Designing a nanobody against an NADPH-dependent FMN reductase-like protein

The target was an NADPH-dependent FMN reductase-like domain-containing protein from Pseudomonadota.

Target sequence: MRNLLIVSHVPSDNTLQLAQWVVSGAGSGKVKVEFTRPLQTGPEQVLSADGIILGTTENFGYMSGAMKDFFDRIYYACLEETRGLPYALFIRAGQDGQGAKTSIERIVTGLGWRAVQEPLICKGDVSQFQEPCHQLGALMAMGLEQAIF

Starting nanobody, numbered sequentially along the chain: QVQLVESGGGLVQPGGSLRLSCAASGFSFSSEDISEVGWFRQAPGQGLEAVAAIDGYSGSTYYADSVKGRFTISRDNSKNTLYLQMNSLRAEDTAVYYCAADGENLWDNPDDVDYWGQGTLVTVSS

Backbone model:
């Protein structure tokens, strides 16, 4: 059974709700799903993952500090061993989400991770993002199950 | 019961200094559930303006262009208090100053902020 790691910064009820919808969507496939927060996630979990979903707030035109801390701790340990890792990204945006998107893309390009879809930008009322978040989780889980990724 | 309580406002002459304080209760400024903390201001008849903020995790500071070099934001986690040191004050700094804290995005989205203080008035006048 493939391993799907969901690493999401969830500092609010809104961000937790988005992450929960992603996790619910990931239940659509026969994969082992682990949901964890950036500050509690280390290289061993990333090295064991067959796919990864990243969740962040956009803060000061960048990813959250917690997500940056995660990348700082895992980058060199995972660099040679995770090339081609399929990933997806959702962003809780205050503005347009482009700063957070760009900041993460810079790092994952260096790691050689492969995006499975465009980042999901969640601005405004989170209720409108129930279906997109569910579909993001489902796409990753089913793609891993069927070995498309 | 989350509360933010500002203090330190008052009347000051141009070129003077004030230090504002914001004491938090019901949560910690250092909580991983607080992504941004900061100060906003509203001058009479004007909209809300971001003044200064701290990234809740990294501690990096950010300032509006109008206050850079004159204002310094800081926090003391042991006292659960946010500060704004205002130097070289000008008449255009006259405003009600509000402390704020948010789990998501404070700087870019003040209309959806989790916690606001009641405000403290700063008047800069001869």
């Amino acid at each position: 059974m493939r391993n799907l790691l969901i690493v999401s910064h969830v500092p609010s009820d809104n961000t937790l709700q988005l992450a929960q919808w992603v996790v619910s969507g990931a239940g659509s496939g026969k994969v082992k799903v682990e949901f964890t927060r950036p500050l509690q996630t280390g290289p061993e979990q990333v090295l064991s993952a067959d796919g990864i979903i990243l969740g962040t707030t956009e803060n000061f035109g960048y990813m959250s500090g917690a997500m940056k801390d995660f990348f700082d701790r895992i980058y060199y340990a995972c660099l040679e061993e995770t090339r081609g890792l399929p990933y997806a990204l959702f962003i809780r945006a205050g503005q347009d989400g482009q700063g957070a998107k760009t900041s993460i893309e810079r790092i994952v390009t260096g790691l050689g991770w492969r995006a499975v879809q465009e980042p999901l930008i969640c601005k405004g009322d989170v209720s409108q993002f129930q279906e997109p978040c569910h579909q993001l989780g489902a796409l990753m889980a089913m793609g891993l199950e069927q070995a498309i990724f | 019961q989350v509360q933010l309580v500002e203090s330190g406002g008052g009347l000051v002459q141009p070129g003077g200094s004030l230090r504002l304080s914001c004491a938090a209760s019901g949560f910690s400024f250092s909580s991983e559930d607080i992504s941004e903390v900061g100060w906003f201001r509203q001058a009479p008849g004007q909209g809300l303006e971001a003044v200064a903020a701290i990234d809740g995790y990294s501690g990096s500071t950010y300032y509006a262009d109008s206050v850079k070099g004159r204002f310094t934001i800081s926090r003391d986690n042991s006292k659960n208090t946010l500060y704004l040191q205002m130097n070289s004050l000008r008449a255009e700094d006259t405003a009600v100053y509000y402390c704020a804290a948010d789990g998501e995005n404070l700087w870019d989205n003040p209309d959806d902020v989790d916690y606001w203080g009641q405000g403290t008035l700063v008047t800069v006048s001869s």

All structures and binding outcomes described here were predicted by computer rather than measured.

The first variant was Y57V, in the nanobody's CDR2 loop. The tyrosine lay against target residues L39, G65, A66 and D69, and hydrogen-bonded to D69. The variant came out ahead in the prediction and became the parent sequence. Valine gave up D69 but kept the other contacts, and binder D55 gained a hydrogen bond to the target's G65 backbone. A compact nonpolar side chain probably suited this patch better than a ring.

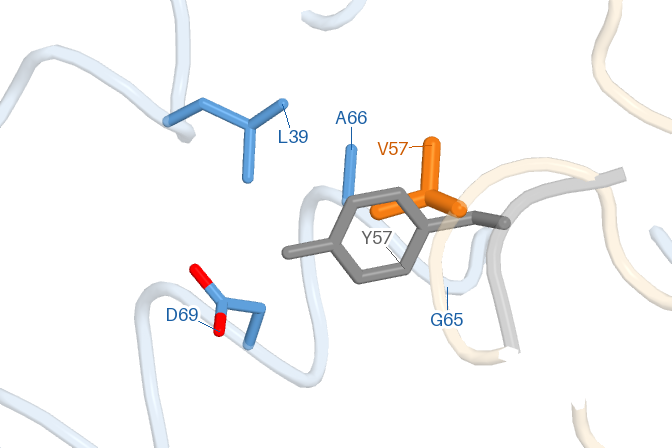
Y57V beside target L39, G65, A66 and D69, with the old side chain gray, the new one orange and target residues blue. Throughout, dashed lines are the polar contacts of just the one model drawn; the discussion ignores those that don't recur across predictions.

G103L replaced a CDR3 glycine that only grazed target P11. It scored far below the parent sequence. The nanobody could not be placed reliably on the target, so there were no contacts to explain why.

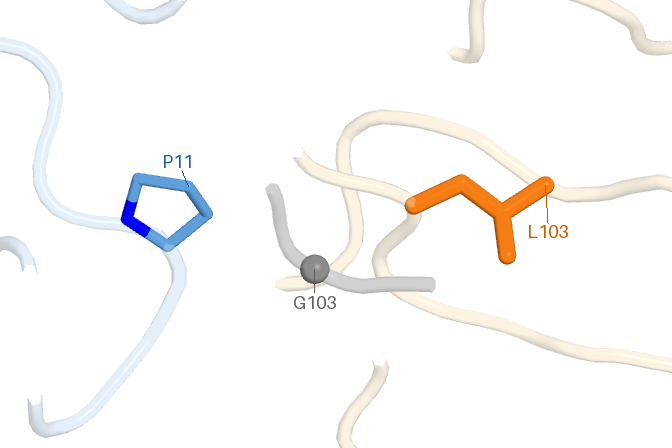
G103L beside target P11.

Next came S35G/D55E. S35, in CDR1, hydrogen-bonded to target H9, while D55 bonded to the target's G65 backbone. The pair was predicted to be beneficial, and both substitutions were carried forward. Glycine lost the H9 bond, whereas glutamate kept the G65 bond and also rested against target N59 and F60. Its longer reach may have helped, though this variant alone could not separate the two effects.

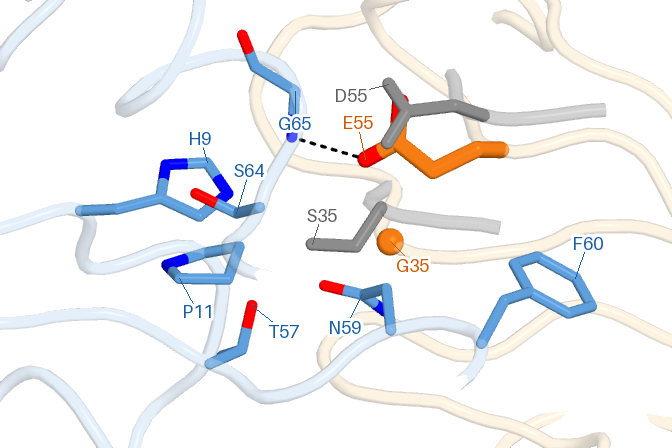
S35G/D55E with target H9, P11, T57, N59, F60, S64 and G65.

D33Y/W107Y changed a CDR1 aspartate that brushed target V10 and P11, and a CDR3 tryptophan that leaned on target F60. This variant came out far behind. Y33 settled against P11, but Y107 hardly reached F60, and binder N105 lost its hydrogen bond to the target's E58 backbone. Poorer coverage of F60 was a plausible cause, although either substitution could have contributed.

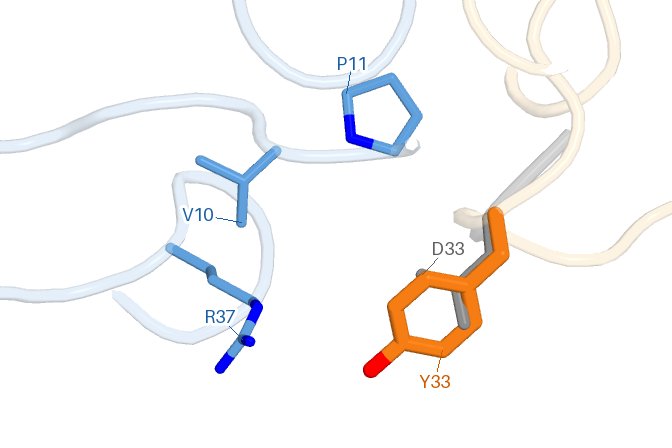
The D33Y substitution with target V10, P11 and R37.

S58D altered a CDR2 serine in faint contact with target G65. It scored below the parent sequence. Aspartate made fuller contact with G65, but in CDR3, N105 and N109 lost their hydrogen bonds to the target backbone at E58 and G94. The local gain may have come at the expense of the fit elsewhere.

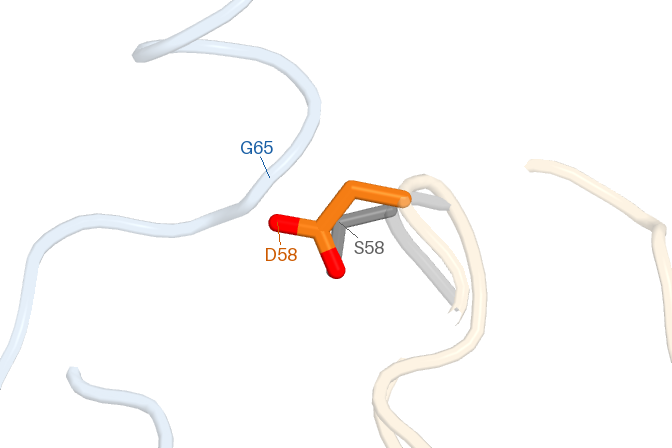
S58D next to target G65.

In V57S, serine replaced the valine that sat against target G65 and A66. The substitution was predicted to be deleterious. Serine touched A66 and hydrogen-bonded to its backbone, but lost G65. The new bond apparently did not compensate for the lost nonpolar surface, perhaps because a hydroxyl must shed water before it can bond at an interface.

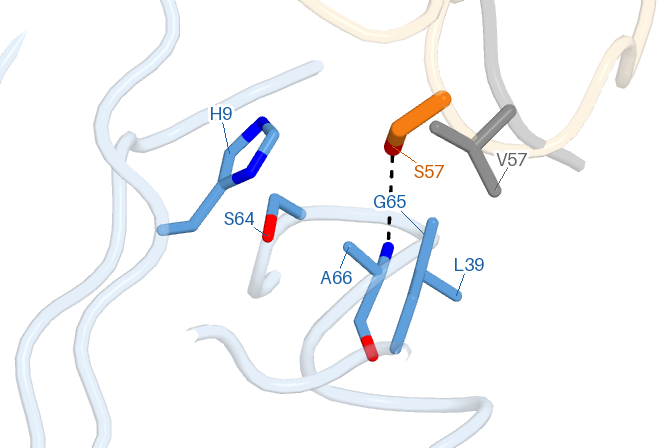
V57S among target H9, L39, S64, G65 and A66.

V57W exchanged the same valine, with its contacts to target G65 and A66, for tryptophan. It fell far behind in the prediction. The ring reached target L39 and kept G65 but lost A66, and binder D108 and N109 lost interactions with target G94. Tryptophan was probably too bulky to sit where valine had.

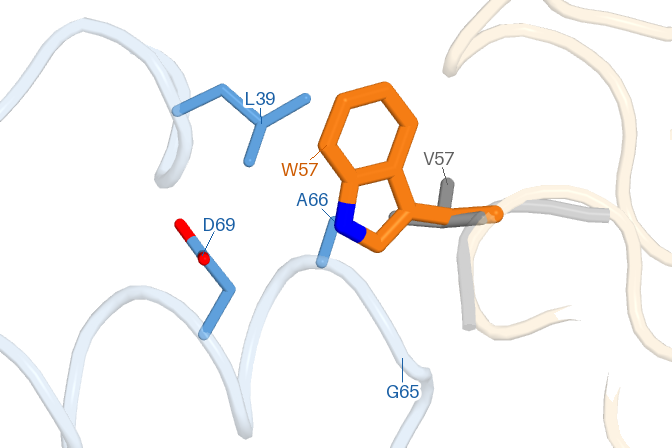
V57W with target L39, G65, A66 and D69.

G103Q put glutamine in place of the CDR3 glycine that skimmed target P11. This variant scored above the parent sequence and replaced it. Glutamine lay along target P11 and S12 and hydrogen-bonded to the P11 backbone, although other CDR3 interactions with target E58 and G94 were lost. The contrast with leucine suggested that a side chain here needed a polar end, such as an amide that could donate to a backbone carbonyl.

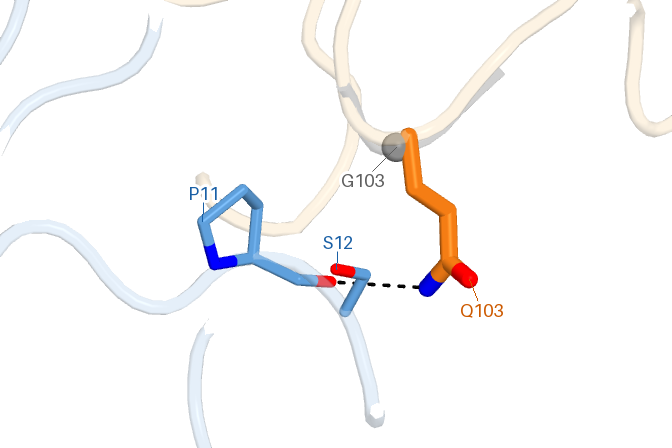
G103Q beside target P11 and S12.

V57L was made in this new parent, where valine contacted target L39, G65 and A66. The variant came out behind. Leucine retained L39 and A66 but not G65, and binder Q103 no longer rested on target P11. Since both side chains are nonpolar, shape was the likely difference: valine is shorter and branches closer to the backbone.

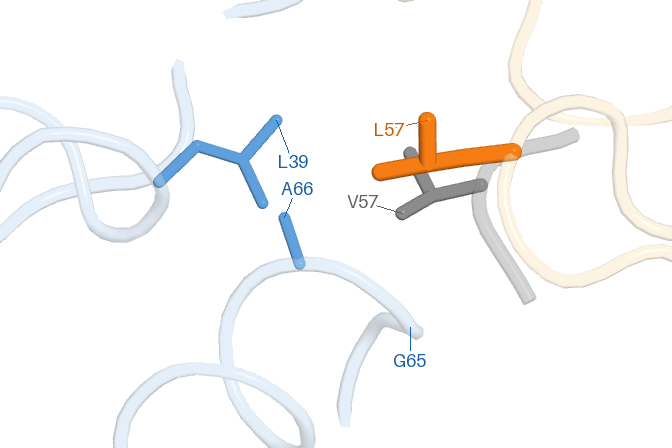
V57L with target L39, G65 and A66.

N105R changed a CDR3 asparagine that by now made only light contact with target E58, N59, A93 and G94. It was predicted to be strongly deleterious. Arginine pressed against A93 and G94, but brought its positive charge close to target R92. Repulsion between the arginines probably outweighed the added contact.

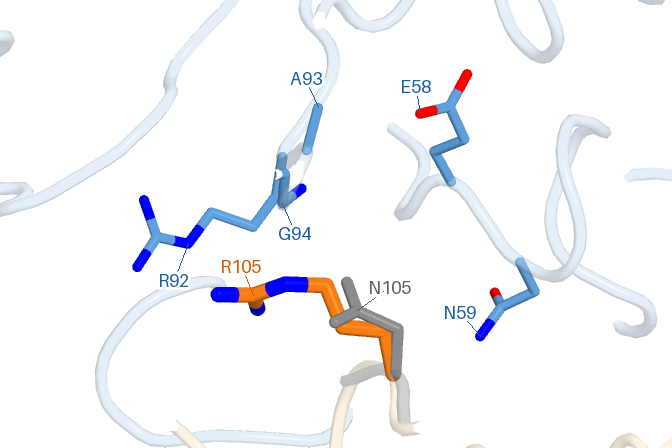
N105R among target E58, N59, R92, A93 and G94.

D108W replaced a CDR3 aspartate that touched target Q95 and hydrogen-bonded to it through the binder backbone. It scored below the parent sequence. Tryptophan stayed against Q95 without that bond, and target N59 changed partners, bonding to binder E55 and N105 in place of E36. The large ring may have nudged the wider interface into a less favorable arrangement.

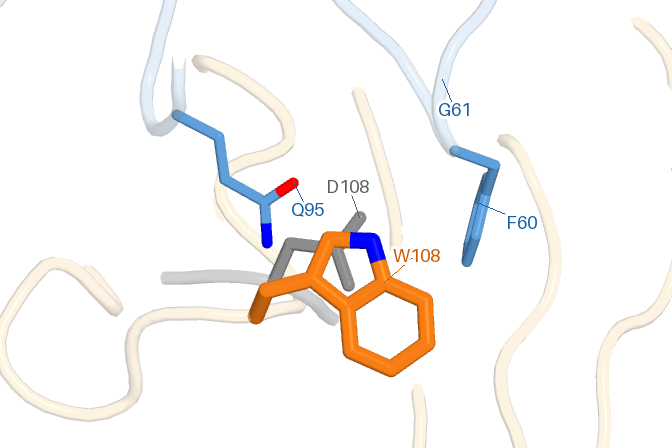
D108W with target F60, G61 and Q95.

E104N substituted asparagine for a CDR3 glutamate. E104 formed a salt bridge with target R92, hydrogen-bonded to S12, lay against S12, T15 and R92, and bonded to N59 through its own backbone. The variant came out far behind, with no dependable model of the complex. Being shorter and uncharged, asparagine could not make the salt bridge and probably fell short of other partners too.

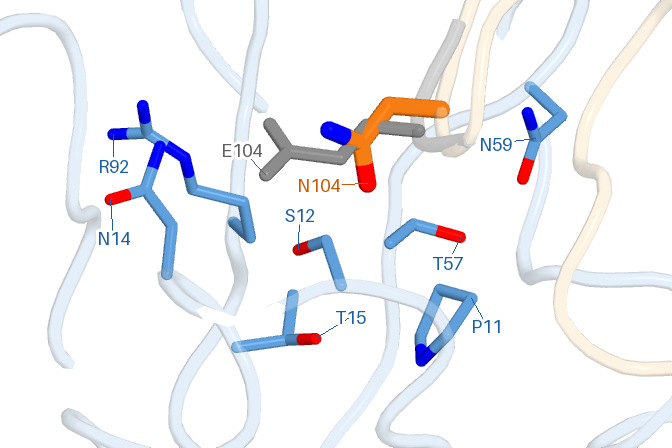
E104N laid onto the parent's pose, with target P11, S12, N14, T15, T57, N59 and R92.

W107G swapped the tryptophan resting on target F60 for glycine. The prediction put it far below the parent sequence and left the binding orientation uncertain. Removing the ring presumably uncovered part of F60, and glycine may also have loosened CDR3. This fitted the earlier suspicion about W107Y.

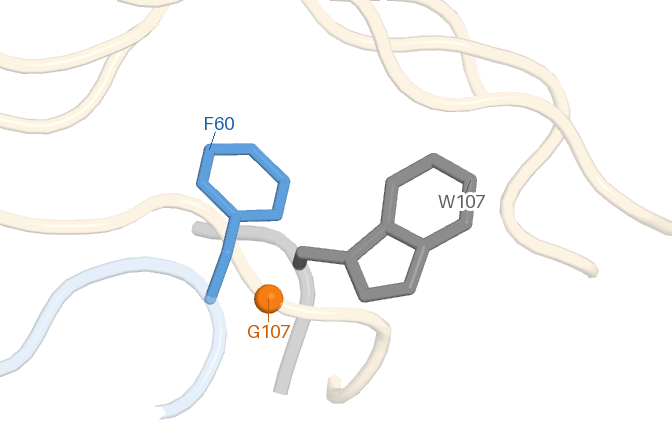
W107G laid onto the parent's pose beside target F60.

E32Q/E104N combined a change to the CDR1 glutamate touching target L39 with the same substitution of E104, the partner of target S12, T15, N59 and R92. The pair was predicted to be strongly deleterious, and no trustworthy arrangement of the complex emerged. E104N alone had already caused a large drop, so little could be learned about E32Q.

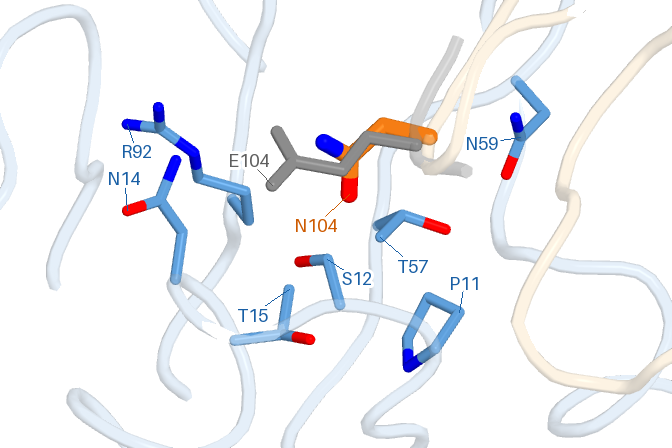
E104N from the double variant, overlaid on the parent's pose with target P11, S12, N14, T15, T57, N59 and R92.

E55Q converted an acid to an amide at the CDR2 position that contacted target F60 and hydrogen-bonded to the G65 backbone. It scored far below the parent sequence. Glutamine kept the F60 contact but lost the bond. Because the two side chains are nearly the same size, the result pointed to the carboxylate, a strong acceptor for a backbone NH group.

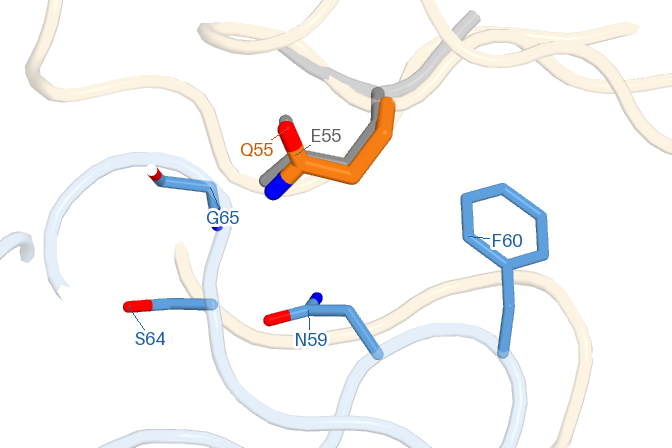
E55Q with target N59, F60, S64 and G65.

E55Y placed tyrosine at the same site, where glutamate met target F60 and G65. This variant came out far behind, and its contacts could not be modelled with confidence. The carboxylate was again missing, and a rigid ring may also have been hard to accommodate so near the target backbone.

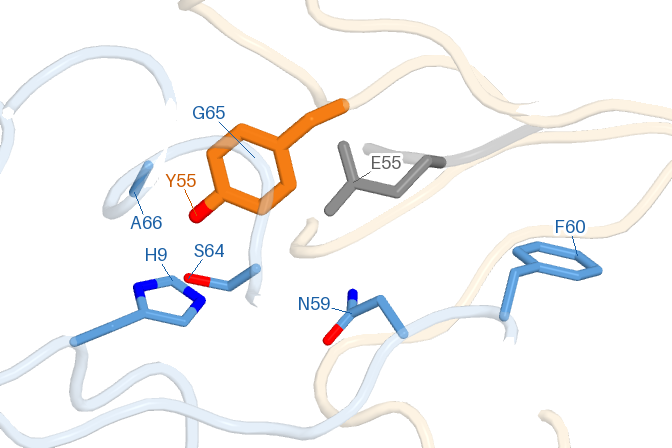
E55Y among target H9, N59, F60, S64, G65 and A66.

With V57K, lysine took the place of the valine lying against target L39, G65 and A66. It was predicted to be strongly deleterious, and the nanobody's placement was unresolved. A long, charged side chain was probably a poor match for this small, largely nonpolar patch.

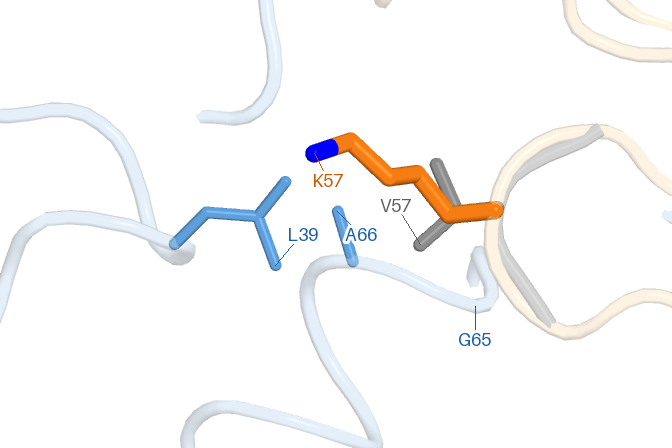
V57K laid onto the parent's pose, with target L39, G65 and A66.

G35S returned the original serine to a CDR1 position where glycine made only glancing contact with target N59. It came out ahead in the prediction and was kept. The hydrogen bond to target H9 reappeared, while binder E32 and E36 gained contact with target R37 and N59, respectively. Serine probably helped to seat CDR1. The result also suggested that D55E had driven the gain from S35G/D55E, although G103Q had been added in between.

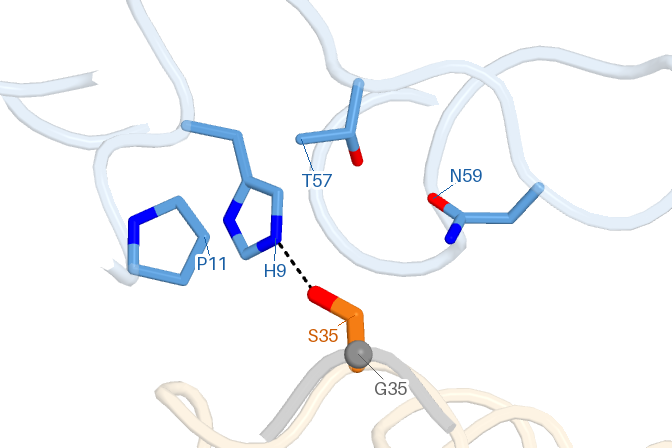
G35S with target H9, P11, T57 and N59.

That variant was the best overall. It differed from the starting nanobody by D55E/Y57V/G103Q, scored far above it, and had a confidently predicted interface.

Final sequence: QVQLVESGGGLVQPGGSLRLSCAASGFSFSSEDISEVGWFRQAPGQGLEAVAAIEGVSGSTYYADSVKGRFTISRDNSKNTLYLQMNSLRAEDTAVYYCAADQENLWDNPDDVDYWGQGTLVTVSS

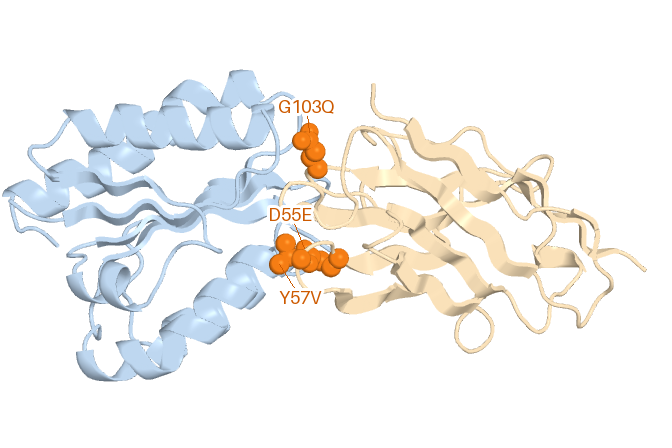
The final complex, with the target pale blue, the nanobody pale orange and the side chains changed by D55E/Y57V/G103Q as orange spheres.

Taken together, the predictions favored a binder anchored by glutamates at positions 55 and 104. Binder E104 paired with target R92 and hydrogen-bonded to S12 and N14, while binder E55 reached the target's G65 backbone. They also favored a large aromatic side chain at 107, covering target F60 along with binder E36, A53, E55 and Y62. Position 57 did best with a small, branched nonpolar residue, valine, against target L39, G65 and A66. Polar side chains completed the interface, with glutamine at 103 bonding to the target's P11 backbone and serine at 35 to target H9.

The predictions disfavored replacing either anchoring glutamate with the neutral residues tried, removing the ring at 107, or putting a positive charge at 105 near target R92. They also went against larger or more polar replacements for valine at 57, leucine at 103, aspartate at 58 and tryptophan at 108. Extra bulk was favored where it ended in a polar group with a hydrogen-bonding partner on the target.